Mutations in an antibody Fv modelled against a Nevskiaceae glutaredoxin family protein

Target, a glutaredoxin family protein from Nevskiaceae (possibly one domain): MATADFILLGRPECHLCEDFEAELRAHWPADGALQLRVADVDDRGEWRMRYGARIPVLLDADGEVALEGRFDLQRWQAVCARVQNRGG

Starting Fv, numbered sequentially along each chain: VH: QVQLQQSGAELVKPGASVKLSCKASGYTFTGYFMNWVRQRPEQGLEWIGWIEPEDGETQYNEKFKGKATLTTDTSSSTAYMQLSRLTSEDSAVYFCARGTELLPFNYWGQGTLVTVSA VL: DIVMTQSPATLSVTPGDRVSLSCRASQSVKDYLHWYQQKSHESPRLLIKYANELYSGIPSRFSGSGSGSDFTLSINSVEPEDVGVYYCQNDYGDGRTFGAGTKLELK

Predicted complex (target, then binder):
């Protein structure tokens, strides 16, 4: 059983969300160690309240915002490094 | 670790109000919504509502609007629920419960029994 | 509001039995469906999240399946400690709705 390590919140018809997801997947670690869930921010009231005006938002396993707005490769690489150091 | 410690049982008369507490420890209180759930034997579990401690924003199950009022005291990491105009139908165990943006209710308080008796 | 209907209301079992508990939503909740177990005089505990994801520390004899409006909790070999009430819950949208529960008891 695999719990998502990150969740990407966005909406259908959100160009920024689509661009963000495409860049995130292009730079996603290939080794299968991390799991990504993609979800509509409106699917849960808590998500809509906190993140509905801020999408795209990438949350980590603790529910903290890892990245938001536009994809930033340097920040993503730093996030990955912190997670891999915890695991190993 | 994460613990939700609820206040003790209440014995109250019809028409009164009661204020239940749920003291949180082991995590950053303002980072997570606090939920409340009622359990009456014949009706199982009923979600009452949640409160976001940082902003004080709430969402209530329509059934409990006017009955329950959710508040927090962030300095003491404590969530509160006031139940108003109590009747025998309000006799139940009341739980506080916490989830995250990624997890549903994975931590529960031990429950507080409220008994409304003339 | 989304109504969650669980069946059966009570299920009498013998240790070792394979059992399935049904949960049906009145409209689609996608995979925002979770299962809880409540033993006598205890608080509920999370078993399955998002229809089929086993929560940390839960024995692998528990599994979940389904999506949309029709969900199943399965126990592939019931243990005596599995006695209790099992609740499904949706958290789709703004509401949170529990089913009435299925009581699992020993014969």
């Amino acid at each position: 059983m695999a719990t998502a390590d990150f969740i990407l919140l966005g909406r259908p018809e959100c160009h920024l969300c689509e661009d963000f997801e495409a860049e995130l997947r292009a730079h996603w670690p290939a080794d299968g160690a991390l799991q990504l869930r993609v979800a509509d921010v409106d699917d849960r009231g808590e998500w809509r309240m906190r993140y509905g005006a801020r999408i795209p938002v990438l949350l980590d396993a603790d529910g903290e915002v890892a990245l938001e707005g536009r994809f930033d490769l340097q920040r993503w690489q730093a996030v990955c490094a912190r997670v891999q150091n915890r695991g190993g | 670790q994460v613990q939700l410690q609820q206040s003790g049982a209440e014995l109250v008369k019809p028409g009164a109000s009661v204020k239940l507490s749920c003291k949180a420890s082991g995590y950053t209180f303002t980072g997570y919504f606090m939920n409340w759930v009622r359990q009456r034997p014949e009706q199982g579990l009923e979600w009452i509502g949640w409160i976001e401690p940082e902003d004080g924003e709430t969402q209530y199950n329509e059934k409990f609007k006017g009955k329950a009022t959710l508040t927090t005291d962030t300095s003491s990491s404590t969530a509160y629920m006031q139940l108003s105009r109590l009747t025998s139908e309000d006799s139940a165990v009341y739980f506080c419960a916490r989830g995250t943006e990624l997890l549903p209710f994975n931590y529960w308080g031990q429950g507080t029994l409220v008994t409304v008796s003339a | 509001d989304i109504v969650m209907t669980q069946s059966p209301a009570t299920l009498s079992v013998t240790p070792g039995d394979r059992v399935s508990l049904s949960c049906r939503a009145s409209q689609s909740v996608k995979d925002y469906l979770h299962w809880y177990q409540q033993k006598s005089h205890e608080s509920p505990r999370l078993l399955i999240k998002y229809a089929n994801e086993l929560y940390s520390g839960i024995p692998s004899r528990f599994s979940g399946s389904g999506s949309g409006s029709d969900f199943t909790l399965s126990i592939n070999s019931v243990e005596p400690e599995d006695v209790g009430v099992y609740y499904c819950q949706n958290d789709y949208g703004d509401g949170r709705t529990f089913g009435a529960g299925t009581k699992l008891e020993l014969k």

Every structure and binding outcome here was computed, and none was measured.

Step 1. Heavy-chain p.Glu101Pro replaced a CDR-H3 residue that lay against target Trp47, Tyr51 and Leu59 and salt-bridged Arg50. Computed binding went up, and the variant became the incumbent. Proline kept the backbone hydrogen bonds to target Arg44 and Trp47 and packed against Arg50, Tyr51 and Gly63. These largely hydrophobic surroundings probably suited a nonpolar side chain better than a carboxylate.

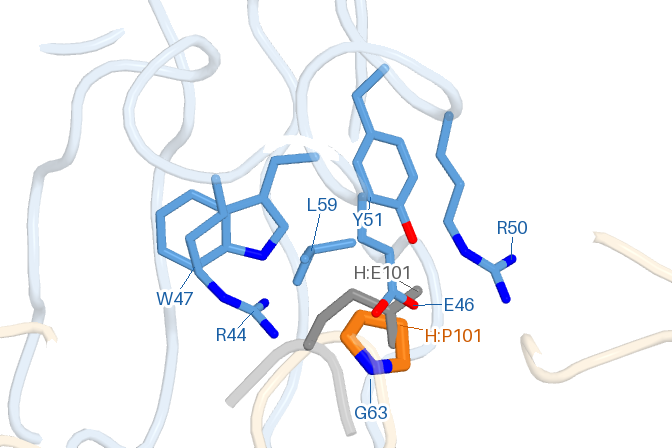
Heavy-chain p.Glu101Pro near target Trp47, Arg50 and Tyr51, with the old side chain gray, the new orange and target residues blue. Dashes in these pictures mark polar contacts in a single prediction; the text goes by what most predictions agree on, which may be fewer bonds.

Step 2. Heavy-chain p.Gly31His and p.Pro101Thr accompanied light-chain p.Tyr32Arg and p.Asp91Gly. The original residues engaged, respectively, target Arg50; Arg44, Trp47 and Tyr51; Arg37, Asp43, Arg44 and Trp47; and Arg44. The variant came out far behind in the prediction. No reliable binding arrangement emerged, leaving the cause unresolved.

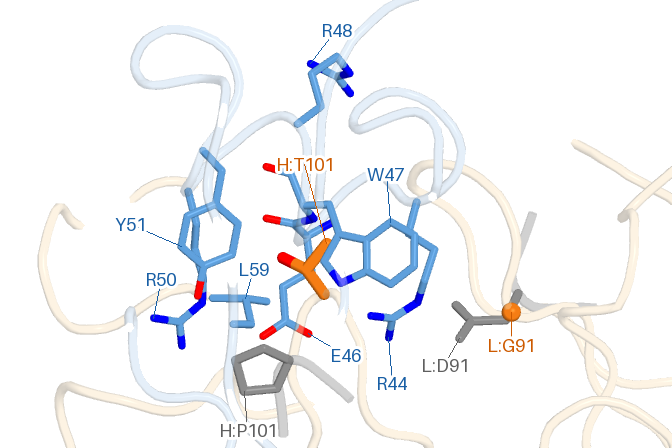
Heavy-chain p.Pro101Thr and light-chain p.Asp91Gly, overlaid on the earlier pose, near target Arg44 and Trp47.

Step 3. Heavy-chain p.Phe33Asp joined light-chain p.Asn52Trp, p.Gly93Asp and p.Arg96Gln. In that order, the old residues covered target Glu46, Met49 and Arg50, grazed Met1, hydrogen-bonded to the Asp43 and Gly45 backbone, and salt-bridged Glu46. Computed binding went down. Heavy-chain Asp33 paired with target Arg50 but abandoned Met49 and faced the like charge of Glu46, a possible, though not isolated, cause.

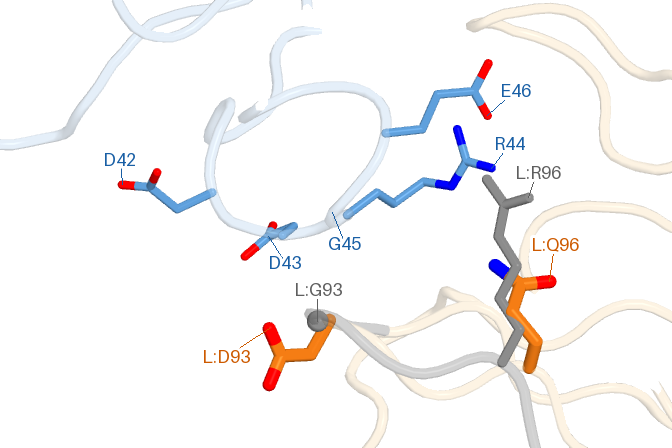
Light-chain p.Gly93Asp and p.Arg96Gln near target Asp43, Arg44 and Glu46.

Step 4. Heavy-chain p.Gly31Tyr and p.Leu102Tyr came with light-chain p.Asp31Gln and p.Tyr32Glu. The replaced residues contacted, respectively, target Arg50; Ile7, Leu59 and Ala61; Arg37; and Arg37, Asp43, Arg44 and Trp47. Computed binding fell sharply, and the complex could not be modelled with confidence. As in step 2, heavy-chain Gly31 and light-chain Tyr32 had both changed; the tyrosine's broad contacts made its loss a plausible contributor.

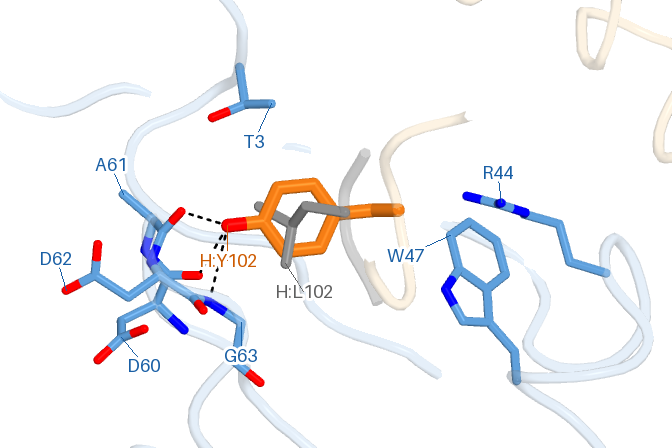
Heavy-chain p.Leu102Tyr near target Trp47, Ala61 and Asp62.

Step 5. Heavy-chain p.Leu102Val, at target Ile7, Leu59 and Ala61, was combined with light-chain p.Glu53Tyr, p.Asp91Thr and p.Arg96Glu. The old light-chain residues, respectively, brushed target Ala2 and Thr3, salt-bridged Arg44, and salt-bridged Glu46 beside Arg44. Predicted binding held level, so the incumbent stayed. Valine still reached target Ile7 and Leu59, while light-chain Glu96 took over the Arg44 pairing, perhaps compensating for the lost aspartate.

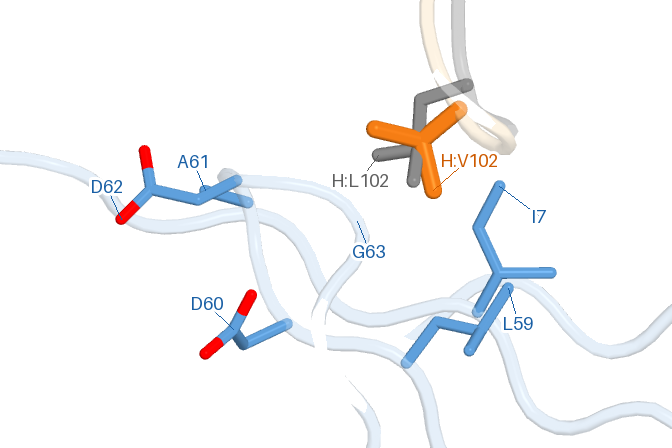
Heavy-chain p.Leu102Val near target Ile7, Leu59 and Gly63.

Step 6. Light-chain p.Tyr92Phe removed the hydroxyl from a CDR-L3 ring resting on target Asp43. The prediction barely moved, and the incumbent remained. Phenylalanine packed likewise, suggesting that the hydroxyl was dispensable.

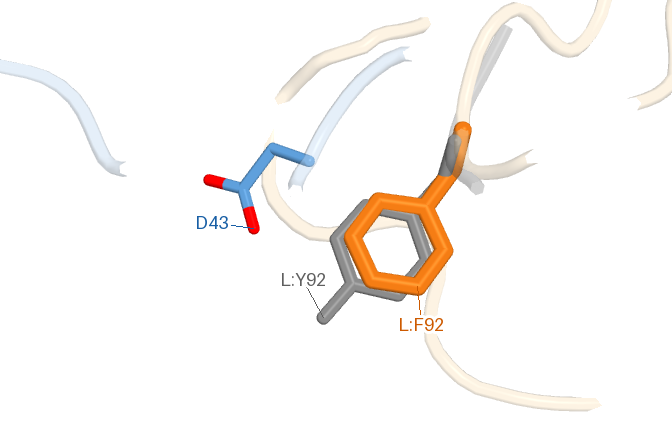
Light-chain p.Tyr92Phe beside target Asp43.

Step 7. Heavy-chain p.Glu54Leu changed a CDR-H2 residue with no persistent target contact. Computed binding stayed about the same, and the mutation was dropped. Leucine found no partner either.

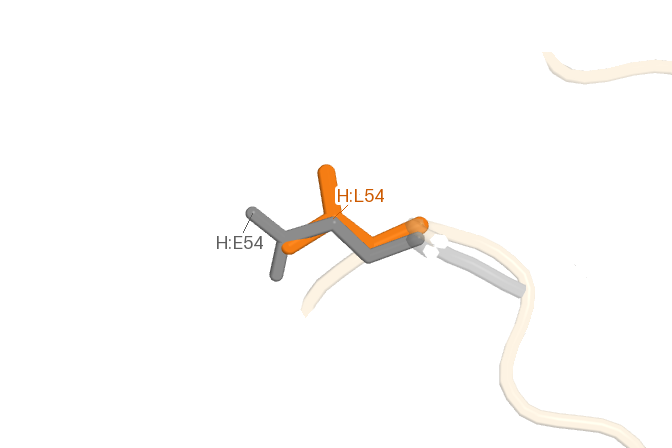
Heavy-chain p.Glu54Leu, with no target residue close enough to draw.

Step 8. Heavy-chain p.Pro101Val, at target Arg50, Tyr51 and Gly63, accompanied light-chain p.Val29Ile, p.Asn52Ser and p.Tyr55His. Of these light-chain positions, only Asn52 even grazed the target, at Met1. The variant drew level in the prediction and was not kept. Valine preserved the backbone hydrogen bonds and packed against target Trp47 and Leu59, consistent with a preference for compact nonpolar residues.

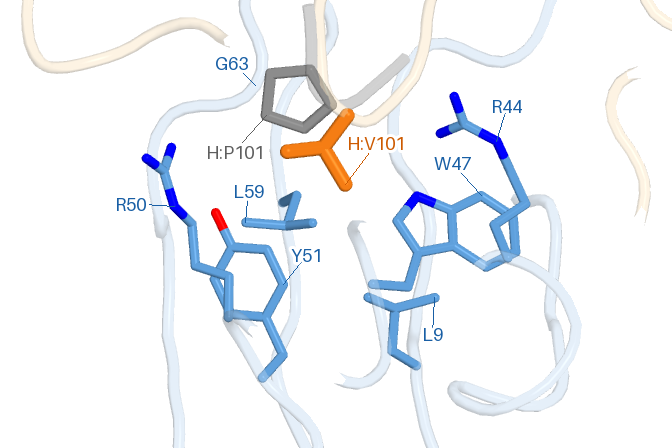
Heavy-chain p.Pro101Val near target Trp47, Tyr51 and Leu59.

Step 9. Heavy-chain p.Gly31Asn and p.Thr100Leu joined light-chain p.Tyr92Phe and p.Arg96Lys. Respectively, the old residues hydrogen-bonded to target Arg50 through the backbone, skimmed Arg44 and Glu46, rested on Asp43, and salt-bridged Glu46. Together the mutations were predicted to boost binding, and all entered the incumbent. Heavy-chain Asn31 added a hydrogen bond to target Glu64, heavy-chain Leu100 packed against Asp62, and the light-chain replacements preserved their contacts. The added contacts may have helped, but neither was tested alone.

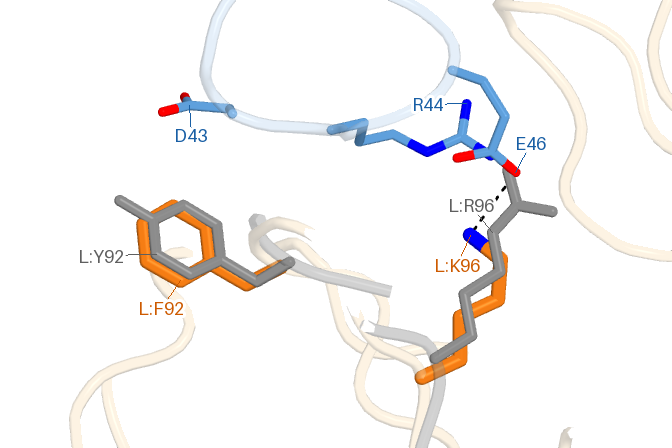
Light-chain p.Arg96Lys and p.Tyr92Phe near target Asp43, Arg44 and Glu46.

Step 10. Light-chain p.Tyr50Gly removed a CDR-L2 ring lying against target Arg37. Computed binding went down. Glycine only brushed target Met1, and heavy-chain contacts with Asp62 and Glu64 disappeared. The aromatic face, a good partner for arginine, had probably steadied the interface.

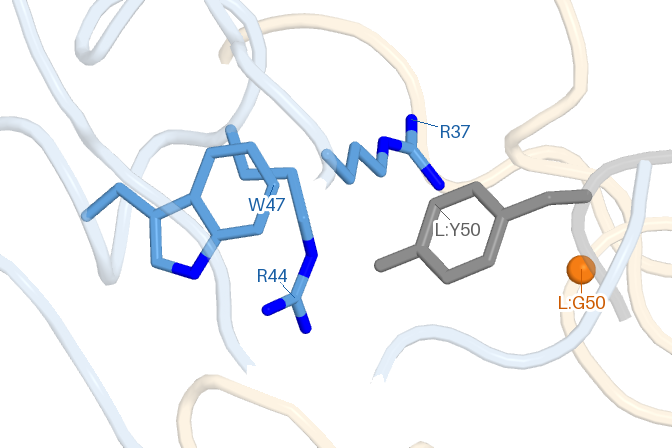
Light-chain p.Tyr50Gly near target Arg37, Arg44 and Trp47.

Step 11. Heavy-chain p.Leu102Gly removed a side chain now nestled against target Ala4, Phe6, Ile7, Arg37 and Ala61. It came out behind in the prediction. Glycine made only glancing contacts, presumably leaving this mostly hydrophobic patch unfilled.

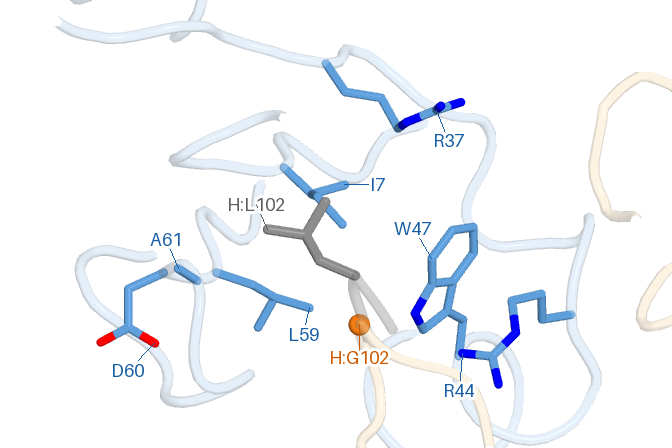
Heavy-chain p.Leu102Gly near target Ile7, Arg37 and Ala61.

Step 12. Heavy-chain p.Leu103Ser altered a CDR-H3 residue without lasting target contact. Computed binding went up, giving a new incumbent. Serine made no steady contact either, although heavy-chain Pro101 shifted from target Gly63 to Trp47. Direct contacts did not explain the gain; the loop may have settled differently.

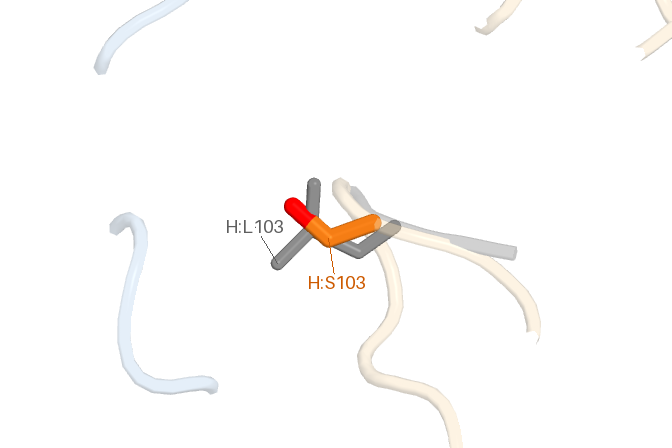
Heavy-chain p.Leu103Ser, with no target residue near enough to show.

Step 13. Heavy-chain p.Glu57Met replaced a CDR-H2 residue touching target Met49. Predicted binding was essentially unchanged, and the incumbent stood. Methionine made the same contact, which apparently needed no charge.

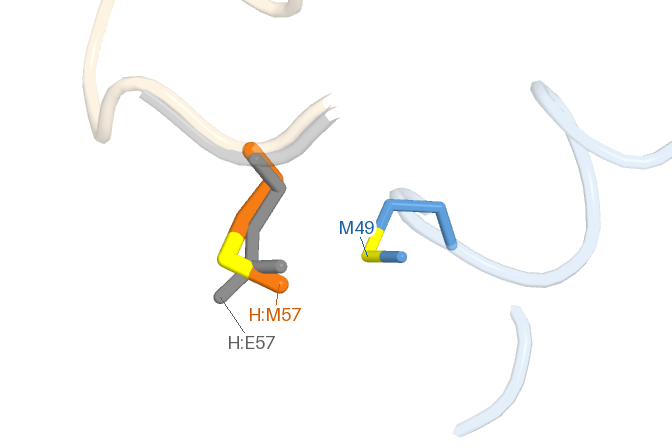
Heavy-chain p.Glu57Met beside target Met49.

Step 14. Heavy-chain p.Tyr32Gly removed a CDR-H1 ring that skimmed target Arg44, Glu46, Trp47, Arg50 and Tyr51. The prediction showed little difference, and tyrosine was retained. Glycine merely grazed target Arg50, suggesting that the ring had contributed little.

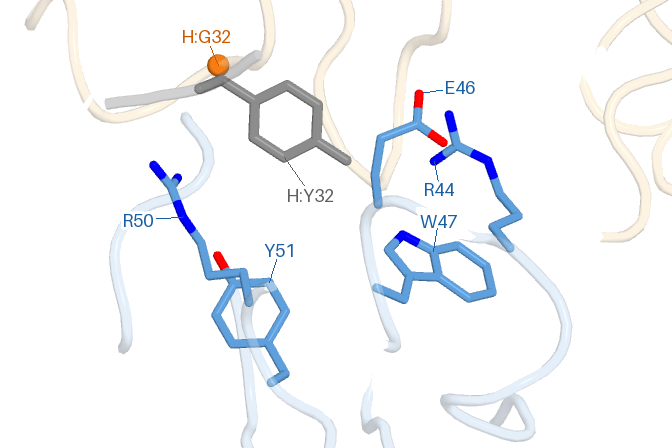
Heavy-chain p.Tyr32Gly near target Trp47, Arg50 and Tyr51.

Step 15. Heavy-chain p.Trp50Lys replaced a CDR-H2 ring covering target Glu46 and Met49. The mutation was predicted to diminish binding. Lysine salt-bridged target Glu46 but lost Met49, and heavy-chain Phe33 slipped off Arg50. The ion pair seemingly could not replace broad aromatic packing on this helix.

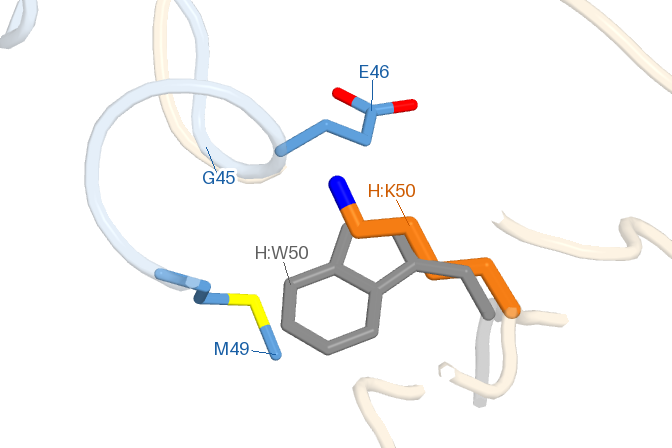
Heavy-chain p.Trp50Lys near target Glu46 and Met49.

Step 16. Heavy-chain p.Leu102Ile reshaped the side chain against target Ala4, Phe6 and Ile7. Computed binding went down. Isoleucine kept those contacts and added target Ala61, while heavy-chain Pro101 lost its packing on Trp47. The contacts gave no clear explanation, and branching alone seemed insufficient, since valine had been tolerated in step 5's combination.

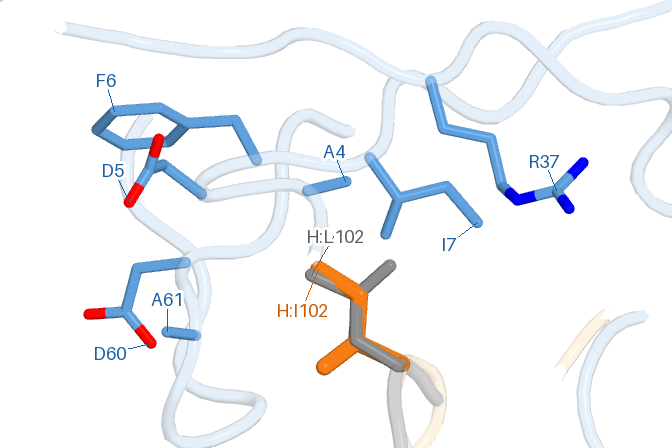
Heavy-chain p.Leu102Ile near target Ala4, Phe6, Ile7 and Ala61.

Step 17. Heavy-chain p.Tyr32Arg revisited the ring lightly touching the target around Trp47 and Arg50. It tied with the incumbent in the prediction and was not adopted. Arginine salt-bridged target Glu64 and hydrogen-bonded to the Asp62 backbone, but surrounding water perhaps made these bonds worth little.

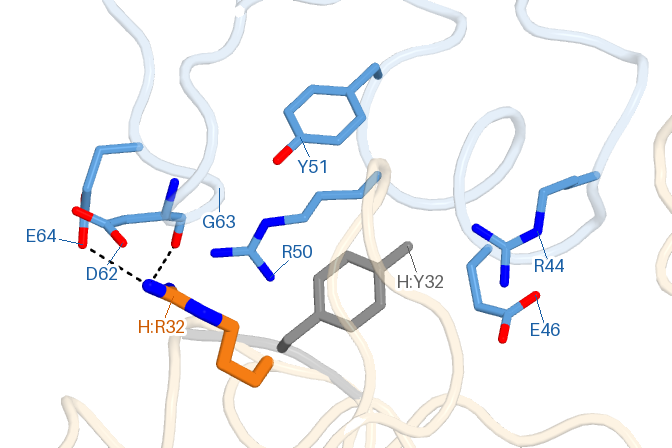
Heavy-chain p.Tyr32Arg near target Arg50, Asp62 and Glu64.

The best design, from step 12, came out far ahead of the start in the prediction, with a confidently modelled interface. It carried heavy-chain p.Gly31Asn, p.Thr100Leu, p.Glu101Pro and p.Leu103Ser, plus light-chain p.Tyr92Phe and p.Arg96Lys.

Final sequence: VH: QVQLQQSGAELVKPGASVKLSCKASGYTFTNYFMNWVRQRPEQGLEWIGWIEPEDGETQYNEKFKGKATLTTDTSSSTAYMQLSRLTSEDSAVYFCARGLPLSPFNYWGQGTLVTVSA VL: DIVMTQSPATLSVTPGDRVSLSCRASQSVKDYLHWYQQKSHESPRLLIKYANELYSGIPSRFSGSGSGSDFTLSINSVEPEDVGVYYCQNDFGDGKTFGAGTKLELK

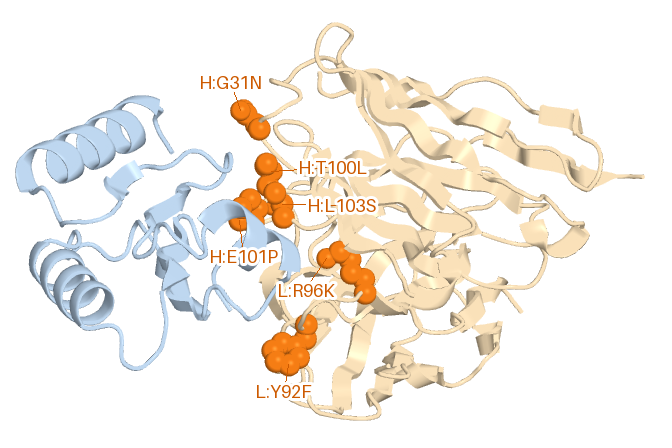
The final complex, with the target pale blue, the binder pale orange and side chains differing from the start as orange spheres.

The predictions favored nonpolar packing supported by polar contacts. In the heavy chain, this meant a compact nonpolar residue at 101 against target Trp47 and Leu59, leucine at 102 against Ala4, Phe6 and Ile7, and tryptophan at 50 over Glu46 and Met49. Serine was preferred to leucine at 103. In the light chain, Tyr50 against target Arg37 was worth keeping.

Support was less direct for heavy-chain Phe33, Asn31 and Leu100, and for light-chain Tyr32 over target Asp43, Arg44 and Trp47. Light-chain Lys30, Asp31, Asp91, Asp94 and Lys96 complemented target Asp43, Arg37, Arg44, Arg48 and Glu46, respectively, though their individual worth was untested. Heavy-chain positions 32, 54 and 57 tolerated change without predicted gain. The predictions disfavored stripping well-packed side chains to glycine and trading aromatic cover for charge, even when a new salt bridge formed.